# Tuning a helical minibinder against a Gemmata immunoglobulin-like domain

The starting design was a 92-residue minibinder that laid two helices across the strands and loops of its target, a bacterial spore germination immunoglobulin-like domain-containing protein from Gemmata. Every structure and binding outcome here was computed, not measured.

The target sequence, which may be one domain of the protein: MPTPWITISQPTNGATVARSFTVSGKCEATVTSSQISVVLKDSGGATVATGALVTAVSGDWYSNISATQAYTGASVVATVSGTASDSVGSLTVS

The starting binder: MSMKEKKKIKREMEKAMDEMVKMFKKEEDKILKMHAKMKEMAKRLEEAGEKELAEELRKLADKIAKSMLYGMFQELADHEDMMYDFMDKLMQ

In silico complex, binder last:
Amino acid sequence: MPTPWITISQPTNGATVARSFTVSGKCEATVTSSQISVVLKDSGGATVATGALVTAVSGDWYSNISATQAYTGASVVATVSGTASDSVGSLTVS
Amino acid sequence: MSMKEKKKIKREMEKAMDEMVKMFKKEEDKILKMHAKMKEMAKRLEEAGEKELAEELRKLADKIAKSMLYGMFQELADHEDMMYDFMDKLMQ
């Protein structure tokens, strides 16, 4: 079994995003949609939104985050099966 | 128009957004089913000795599904954002 890994390609650290935005990136080729979790965290580290749709196809993955309000200093965290993760921070959601 | 009526419209728009997300989830399912069918066709080619064509079809299946999914997620985000912008204007 290959060791799972995941990276976030979009958004990038420091980006300004809309309240609804796409999160996408790369992962180990056998990772499935159900293994990926994507969350938005506020500046204090609390989860404030979870990606309702997550899809992975052969090492590319996509999700959508829908936030109900603006945030500064936010971060997005993508996780595979609770073991491998990546994050991008310093996001402005507006 | 009264604030009560505006709040009712806002709630109805939020319900419409939920329905839109469900429509995108159904589209996602259709894209993944097409992708799986193309992979099954590639398996049939490989079993028939057409190994090069099988690999080409697998790559094509991935390329089409990824392109369609990329576009789908971009449209979902754009549509939700437009609906949020309208709800903000409504409640001003």
């Amino acid at each position: 079994m290959p060791t799972p890994w995941i990276t976030i390609s979009q958004p990038t650290n420091g980006a300004t995003v809309a309240r609804s935005f796409t999160v996408s990136g790369k992962c180990e080729a056998t990772v499935t949609s159900s293994q990926i979790s994507v969350v938005l965290k506020d500046s204090g580290g609390a989860t404030v939104a979870t990606g309702a749709l997550v899809t992975a196809v052969s090492g590319d993955w996509y999700s959508n985050i829908s936030a109900t309000q603006a945030y500064t200093g936010a971060s997005v965290v993508a996780t595979v099966s609770g073991t491998a993760s990546d994050s991008v921070g310093s996001l402005t959601v507006s | 128009m009264s604030m009560k009526e505006k709040k009712k419209i806002k709630r109805e728009m939020e319900k419409a957004m939920d329905e839109m997300v469900k429509m995108f989830k159904k589209e996602e399912d259709k894209i993944l089913k097409m992708h799986a069918k193309m992979k099954e066709m590639a398996k049939r080619l490989e079993e028939a000795g057409e190994k090069e064509l099988a690999e080409e079809l697998r790559k094509l299946a991935d390329k089409i599904a990824k392109s369609m999914l990329y576009g789908m997620f971009q449209e979902l985000a754009d549509h939700e954002d437009m609906m949020y912008d309208f709800m903000d204007k409504l409640m001003q």

Helix 2 supplied most of the interface. At its center, binder L69, Y70, F73 and L76 covered a patch formed by target L53, T55 and Y62 through N64, while binder A77 rested against target F21. At one end, binder D62 and K66 met target S58 and D60. At the other, binder E80, Y84, D85 and D88 gathered around target R19, S20 and S66. Helix 1 ran alongside, setting K25, E28, L32 and H35 against target L53, T55 and V57.

A script chose the changes. Each mutant was built on, and compared with, the best design so far, called the parent.

## K66R+D88T

With K66R+D88T, the binder was predicted to bind less tightly. R66 kept the salt bridge to target D60 and traded packing on V57 for a hydrogen bond to the S58 backbone. T88 hardly reached target R19, which lost its salt bridges to both binder D88 and D85. That lost charge pairing is a plausible cause, though the changes were not tested separately.

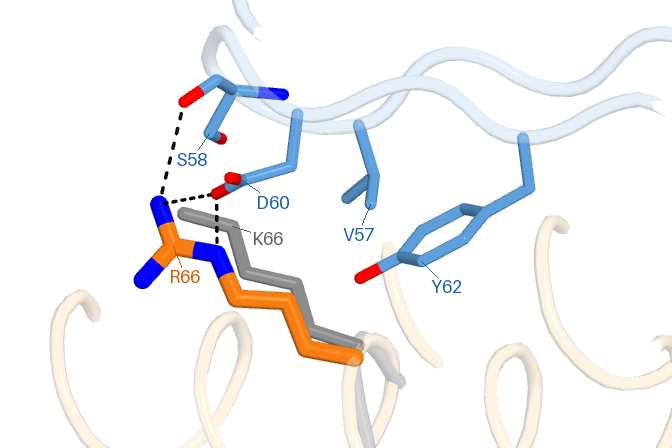
K66R near target V57, S58, D60 and Y62, with the old side chain gray, the new one orange and target residues blue. In every panel, a dashed line is a polar contact in that particular model; the text follows the consensus of the predictions, so the two can differ.

## A77Y

In the A77Y mutant, predicted recognition of the target was far poorer than in the parent. Alanine had sat against target F21, and with tyrosine the binder could not be placed reliably. The large ring probably did not fit where the helix came so close.

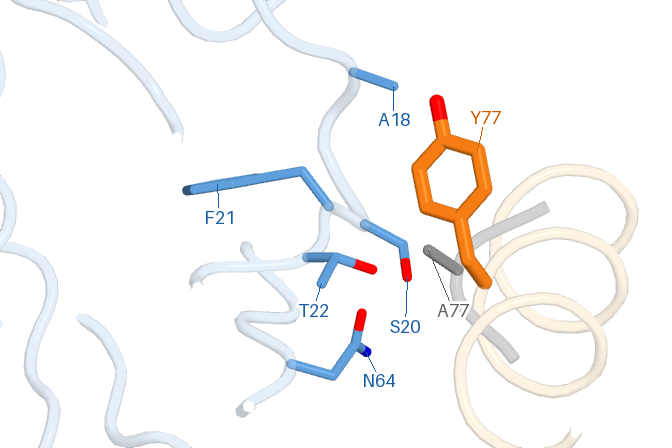
A77Y beside target S20, F21, T22 and N64.

## Y70R

The binder was altered by Y70R, and its modelled grip tightened. Arginine lay against target Y62, as tyrosine had. Its positive charge may suit the aromatic ring, although the contacts alone do not establish that. Farther along, binder Y84 gained packing on target S20 and a hydrogen bond to the A67 backbone, while binder F73 lost touch with target T55. This mutant became the parent.

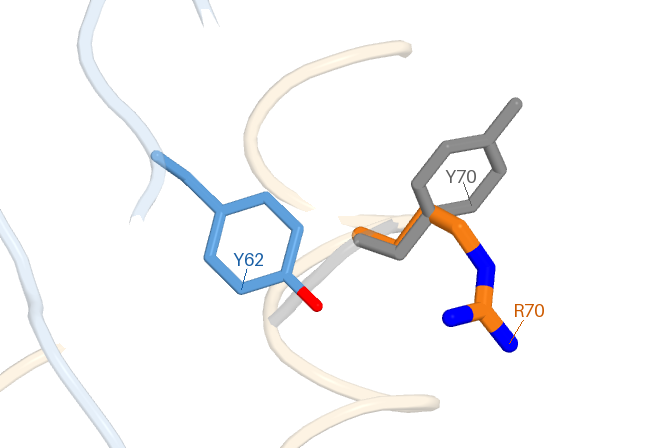
Y70R beside target Y62.

## E80Q

The short version for E80Q: likely no change in predicted binding. In the parent, E80 hydrogen-bonded to target S20 and S66. Glutamine kept the bond and packing at S20 only, while binder V21 and F73 picked up target L53 and T55, respectively. The negative charge seemed dispensable, but with no gain the parent stayed.

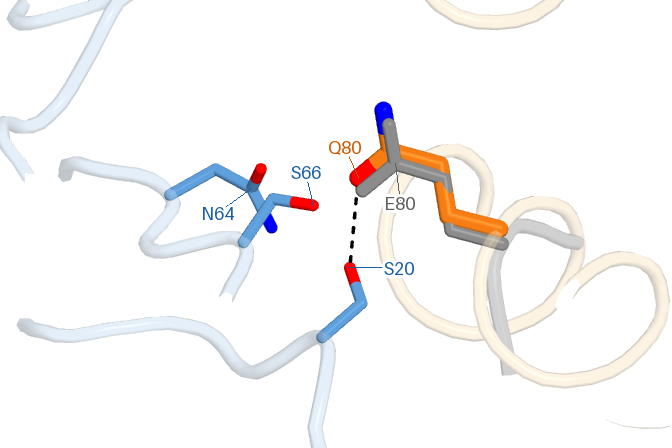
E80Q near target S20, N64 and S66.

## D62S

With D62S, the binder appeared in the prediction to hold the target less tightly. Serine still hydrogen-bonded to target S58, and binder F73 and E80 even added contacts with target T55 and N64. The contacts do not explain this loss.

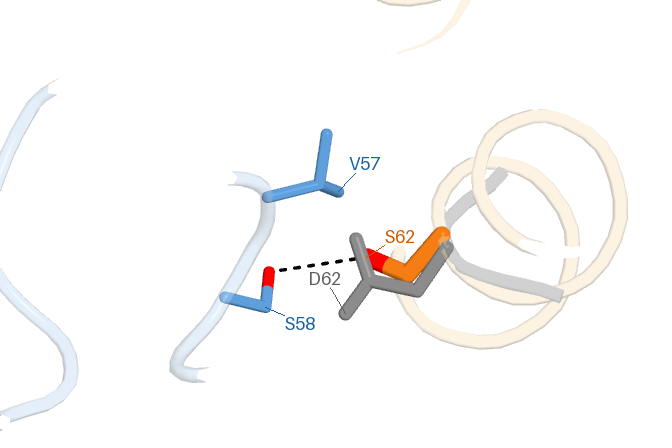
D62S beside target V57 and S58.

## L69R

In the L69R mutant, computed recognition fell far below the parent's. Leucine had nestled against target T55 and Y62, whereas arginine left no dependable binding arrangement. A long, charged side chain was probably hard to accommodate against the threonine methyl group and tyrosine ring.

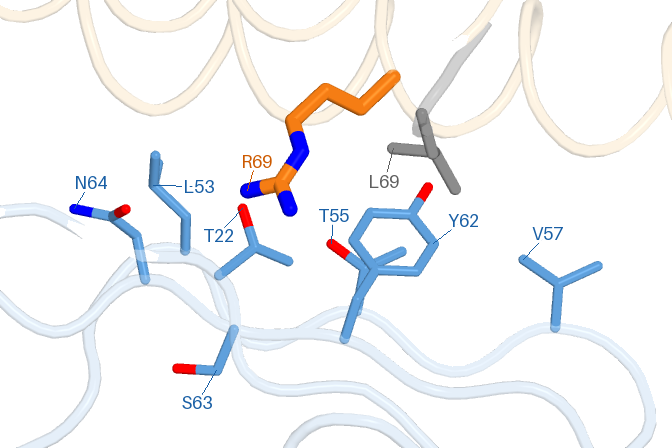
L69R among target residues including T55, V57 and Y62.

## L69D

The binder was altered by L69D, and its predicted grip loosened sharply. Again, no trustworthy placement emerged to replace leucine's fit against target T55 and Y62. Since both charges failed, one on a long side chain and one on a short, the position seemed to need hydrophobic packing.

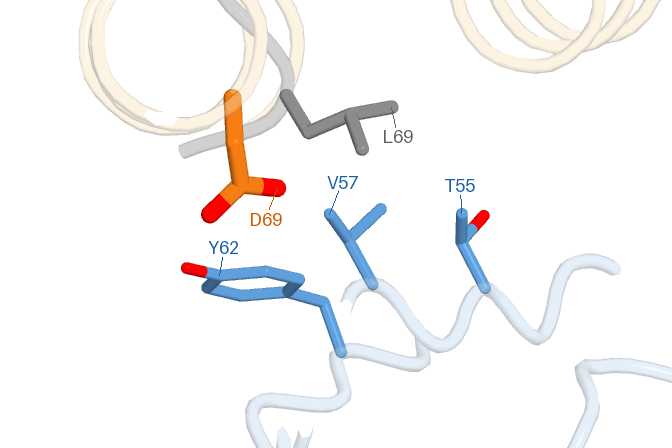
L69D laid onto the parent's pose, with target T55, V57 and Y62.

## K25V+A77N

The short version for K25V+A77N: worse binding expected. V25 kept contact with target L53 but gave up A52, and N77 formed hydrogen bonds to target S20 and T22. Other bonds appeared too, yet binder L69 lost target Y62, and binder F73 lost its backbone hydrogen bond to target T22. The added polar contacts may not have repaid a disturbed center, though neither change can be blamed alone.

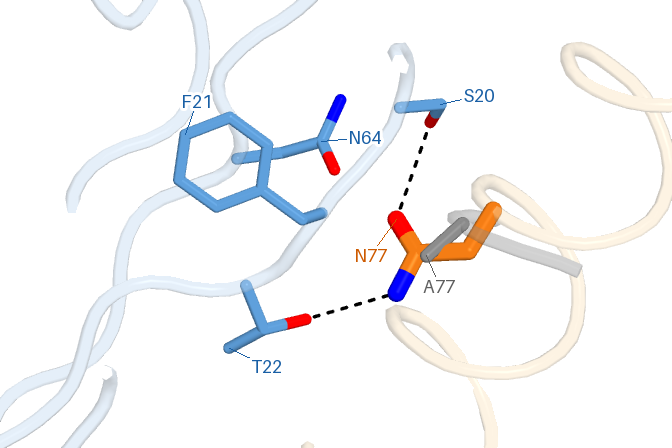
A77N near target S20, F21, T22 and N64.

## D81N

With D81N, the binder was predicted to bind more tightly. Aspartate had only grazed target A18, R19 and S20. Asparagine settled against S20 and hydrogen-bonded to its backbone, perhaps because an amide can donate a hydrogen bond where a carboxylate cannot. Elsewhere, binder F73 regained target T55 but lost its bond to T22, and binder Y84 slipped off target S20. The parent now carried Y70R+D81N.

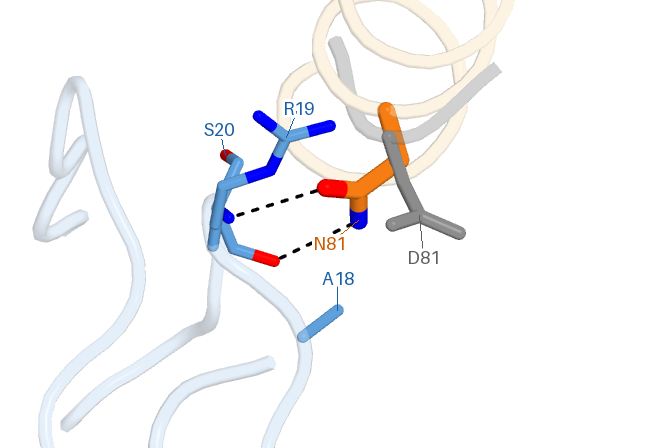
D81N beside target A18, R19 and S20.

## D18K

In the D18K mutant, modelled recognition was about equal to the parent's. Neither side chain at this helix 1 position made lasting contact with the target, which probably explains why reversing the charge mattered so little. The change was not kept.

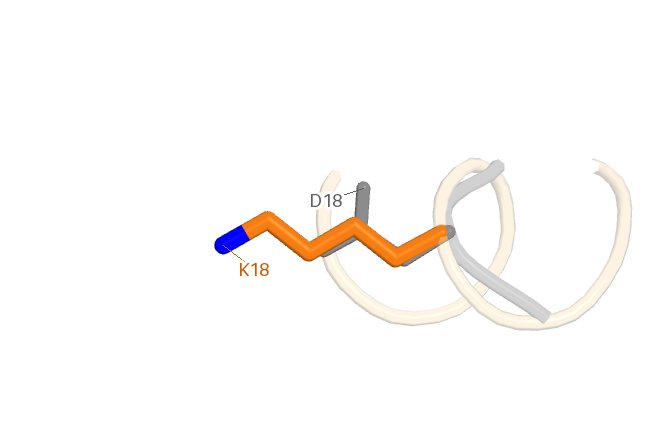
D18K, with no target residue close enough to draw.

## E80Q on the Y70R+D81N parent

The binder was again altered by E80Q, and its computed grip stayed much as it was. As before, glutamine held on to target S20 and dropped the hydrogen bond to S66, suggesting that this bond contributed little. E80 remained.

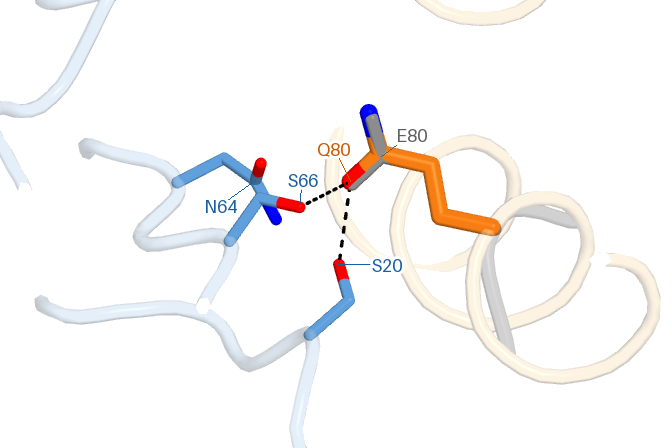
E80Q with target S20, N64 and S66.

## E28K+Y84L

The short version for E28K+Y84L: better binding predicted. K28 still lay against target L53 and T55, and L84 against target R19, but the old hydrogen bonds to T55 and S66 were gone. Binder D85 gained a salt bridge to target R19, and binder F73 shifted its packing from target T55 to T22.

The smaller leucine may have let that salt bridge form, but the credit cannot be divided between the changes. Both joined Y70R and D81N in the parent.

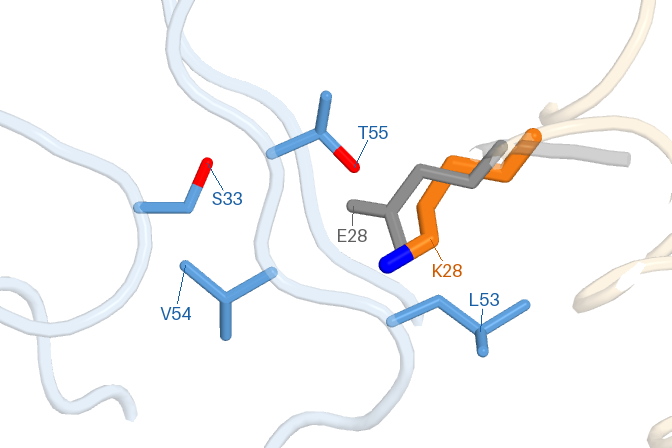
E28K near target S33, L53, V54 and T55.

## M72F

With M72F, the modelled binder appeared to bind about as tightly as the parent. Methionine had only brushed target L53. Phenylalanine packed against it, and binder F73 recovered target T55. The extra contact brought no evident benefit, so M72 stayed.

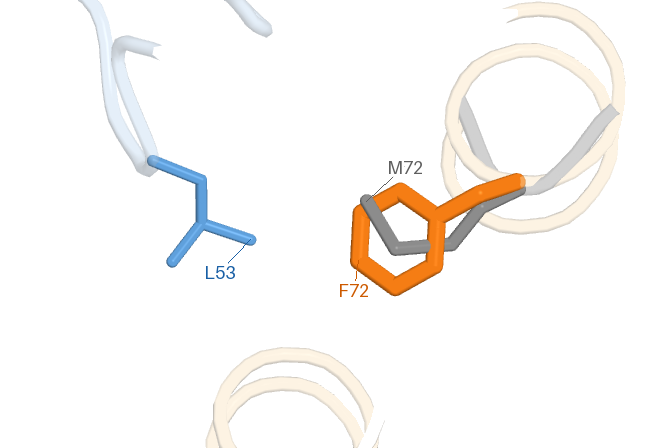
M72F beside target L53.

## K28Q+L76M

In the K28Q+L76M mutant, predicted recognition was poorer than in the parent. Q28 kept its packing and restored a hydrogen bond to target T55, while M76 reached target L53 as well as N64. These gains do not account for the decline, and either change could have caused it.

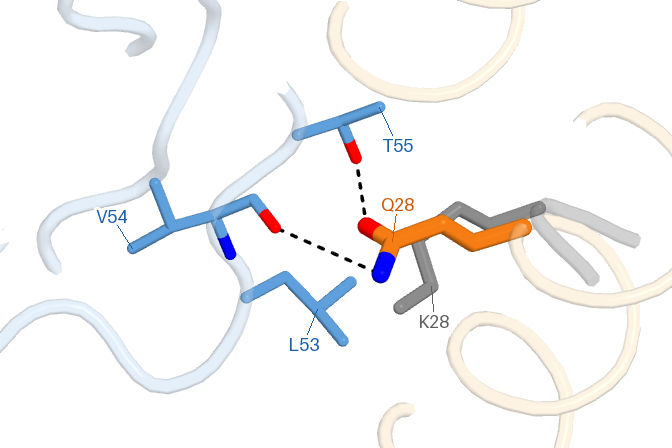
K28Q beside target L53, V54 and T55.

## L69A+A77F

The binder was altered by L69A+A77F, and its predicted grip became far looser. A69 still touched target Y62 but no longer T55, which binder L32 also lost. F77 pressed on target S20 and F21, which alanine had merely skimmed in this parent, and binder F73 moved from target T22 to T55. An underfilled position 69 and a crowded position 77 would both fit the earlier results, though their shares are unknown.

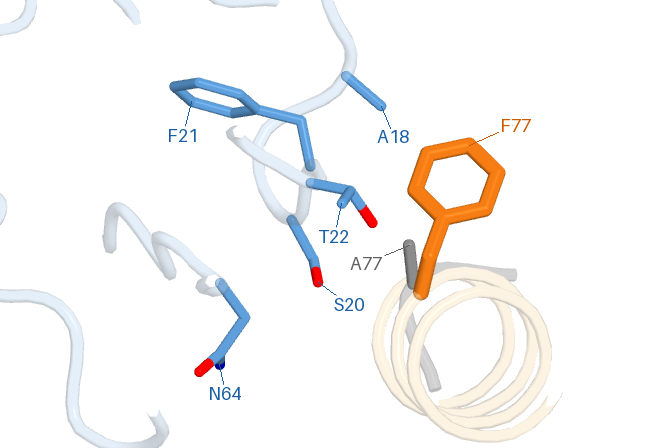
A77F near target S20, F21, T22 and N64.

## D88E

The short version for D88E: no real change in binding expected. Glutamate preserved the salt bridge with target R19, whose flexible side chain could presumably meet either acid. Binder E80 lost its bond to target S66, again at no apparent cost. The parent kept D88.

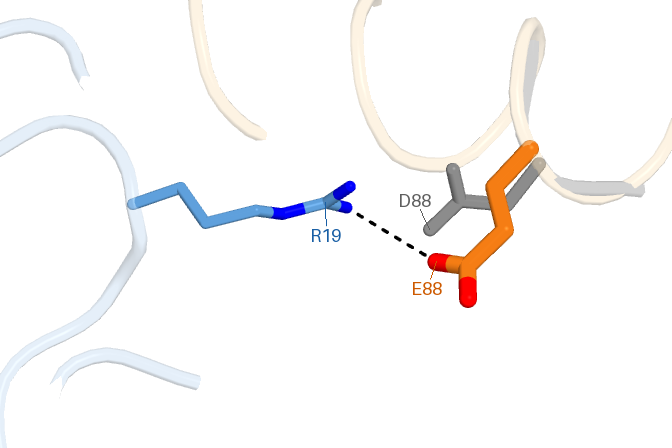
D88E beside target R19.

## L32E+F73L

With L32E+F73L, the binder was computed to bind less tightly. E32 gave up leucine's packing on target T55 and scarcely reached S33 and V54. L73 retained target L53, Y62 and S63 but lost T22 and N64. Binder H35 and L69 also let go of target V57 and Y62, respectively, despite new contacts elsewhere. Thinner central packing is a reasonable explanation, and both changes may have contributed.

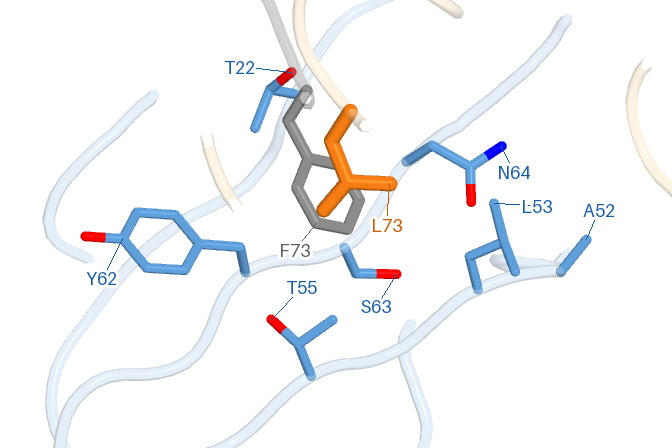
F73L among target residues including T22, L53, Y62, S63 and N64.

## A77G+N81Q

In the A77G+N81Q mutant, modelled recognition was far poorer than in the parent. The G77 backbone hydrogen-bonded to target S20, and Q81 reached target A18 and bonded to the backbone of R19 and S20. Meanwhile, binder E80 lost its packing on target S20 and its bond to S66, and binder F73 lost its packing on target T22.

Glycine may have destabilized the helix, or the longer amide may have displaced its neighbors. This pair cannot distinguish the two.

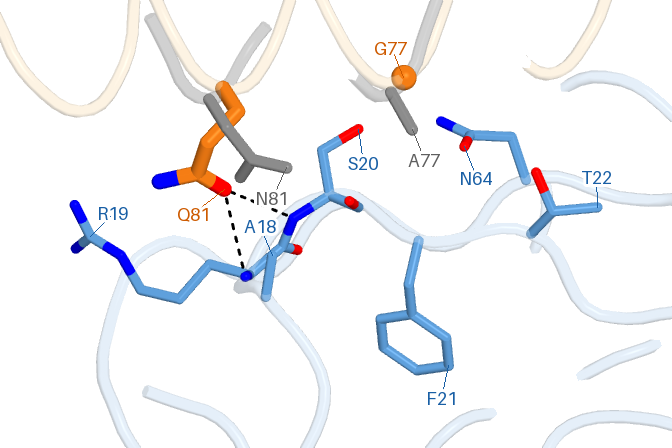
N81Q and A77G near target A18, R19, S20, F21 and T22.

## E80T

The binder was altered by E80T, and its predicted grip was essentially unchanged. Threonine rested on target S20 without glutamate's hydrogen bonds to S20 and S66. Together with E80Q, this suggested that neither the charge nor those bonds were essential. The parent was retained.

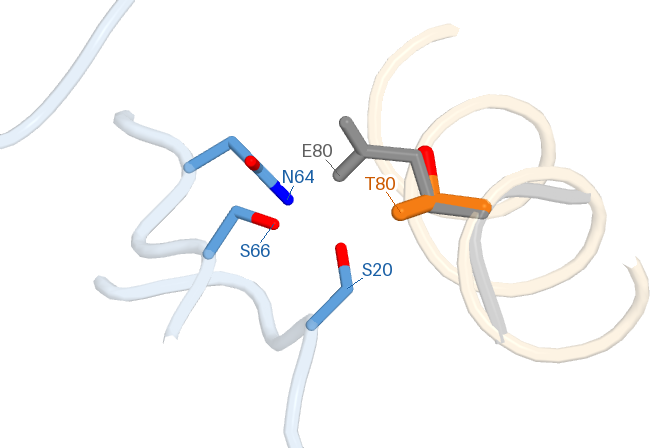
E80T near target S20, N64 and S66.

## The final design: E28K+Y70R+D81N+Y84L

The best design carried E28K+Y70R+D81N+Y84L. It was predicted to bind far better than the starting design, and its interface was modelled with confidence.

Its sequence: MSMKEKKKIKREMEKAMDEMVKMFKKEKDKILKMHAKMKEMAKRLEEAGEKELAEELRKLADKIAKSMLRGMFQELADHENMMLDFMDKLMQ

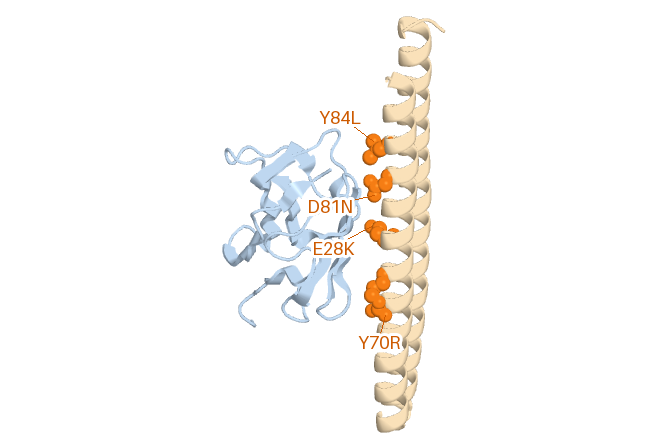
The final complex, with the target pale blue, the binder pale orange and side chains that differ from the start as orange spheres.

## What this target wants from a binder

The predictions favored a hydrophobic center, with binder L69 against target T55 and Y62, and binder F73 spanning target T22, L53 and Y62 through N64. Either charge at position 69 was very costly. Binder L32 and L76 flanked this center, although the case for keeping them, like that for F73, rests on paired changes. Alanine was the safest choice at binder position 77: tyrosine alone was severely damaging, and pairs containing asparagine, phenylalanine or glycine all lost ground.

Around the center, the predictions favored arginine at binder position 70 against target Y62, and asparagine at 81 against the backbone of target S20. Lysine at 28 and leucine at 84 helped as a pair. At the ends, the best design kept binder D62 and K66 facing target S58 and D60, and acids at binder positions 85 and 88 facing target R19, with either acid serving at 88.

Binder positions 18, 72 and 80 tolerated the changes tried. Extra contacts alone were a poor guide, since several mutants gained hydrogen bonds while their predicted binding weakened. The predictions favored keeping the central hydrophobic side chains and refining the residues around them, while avoiding charge at 69 and bulk at 77.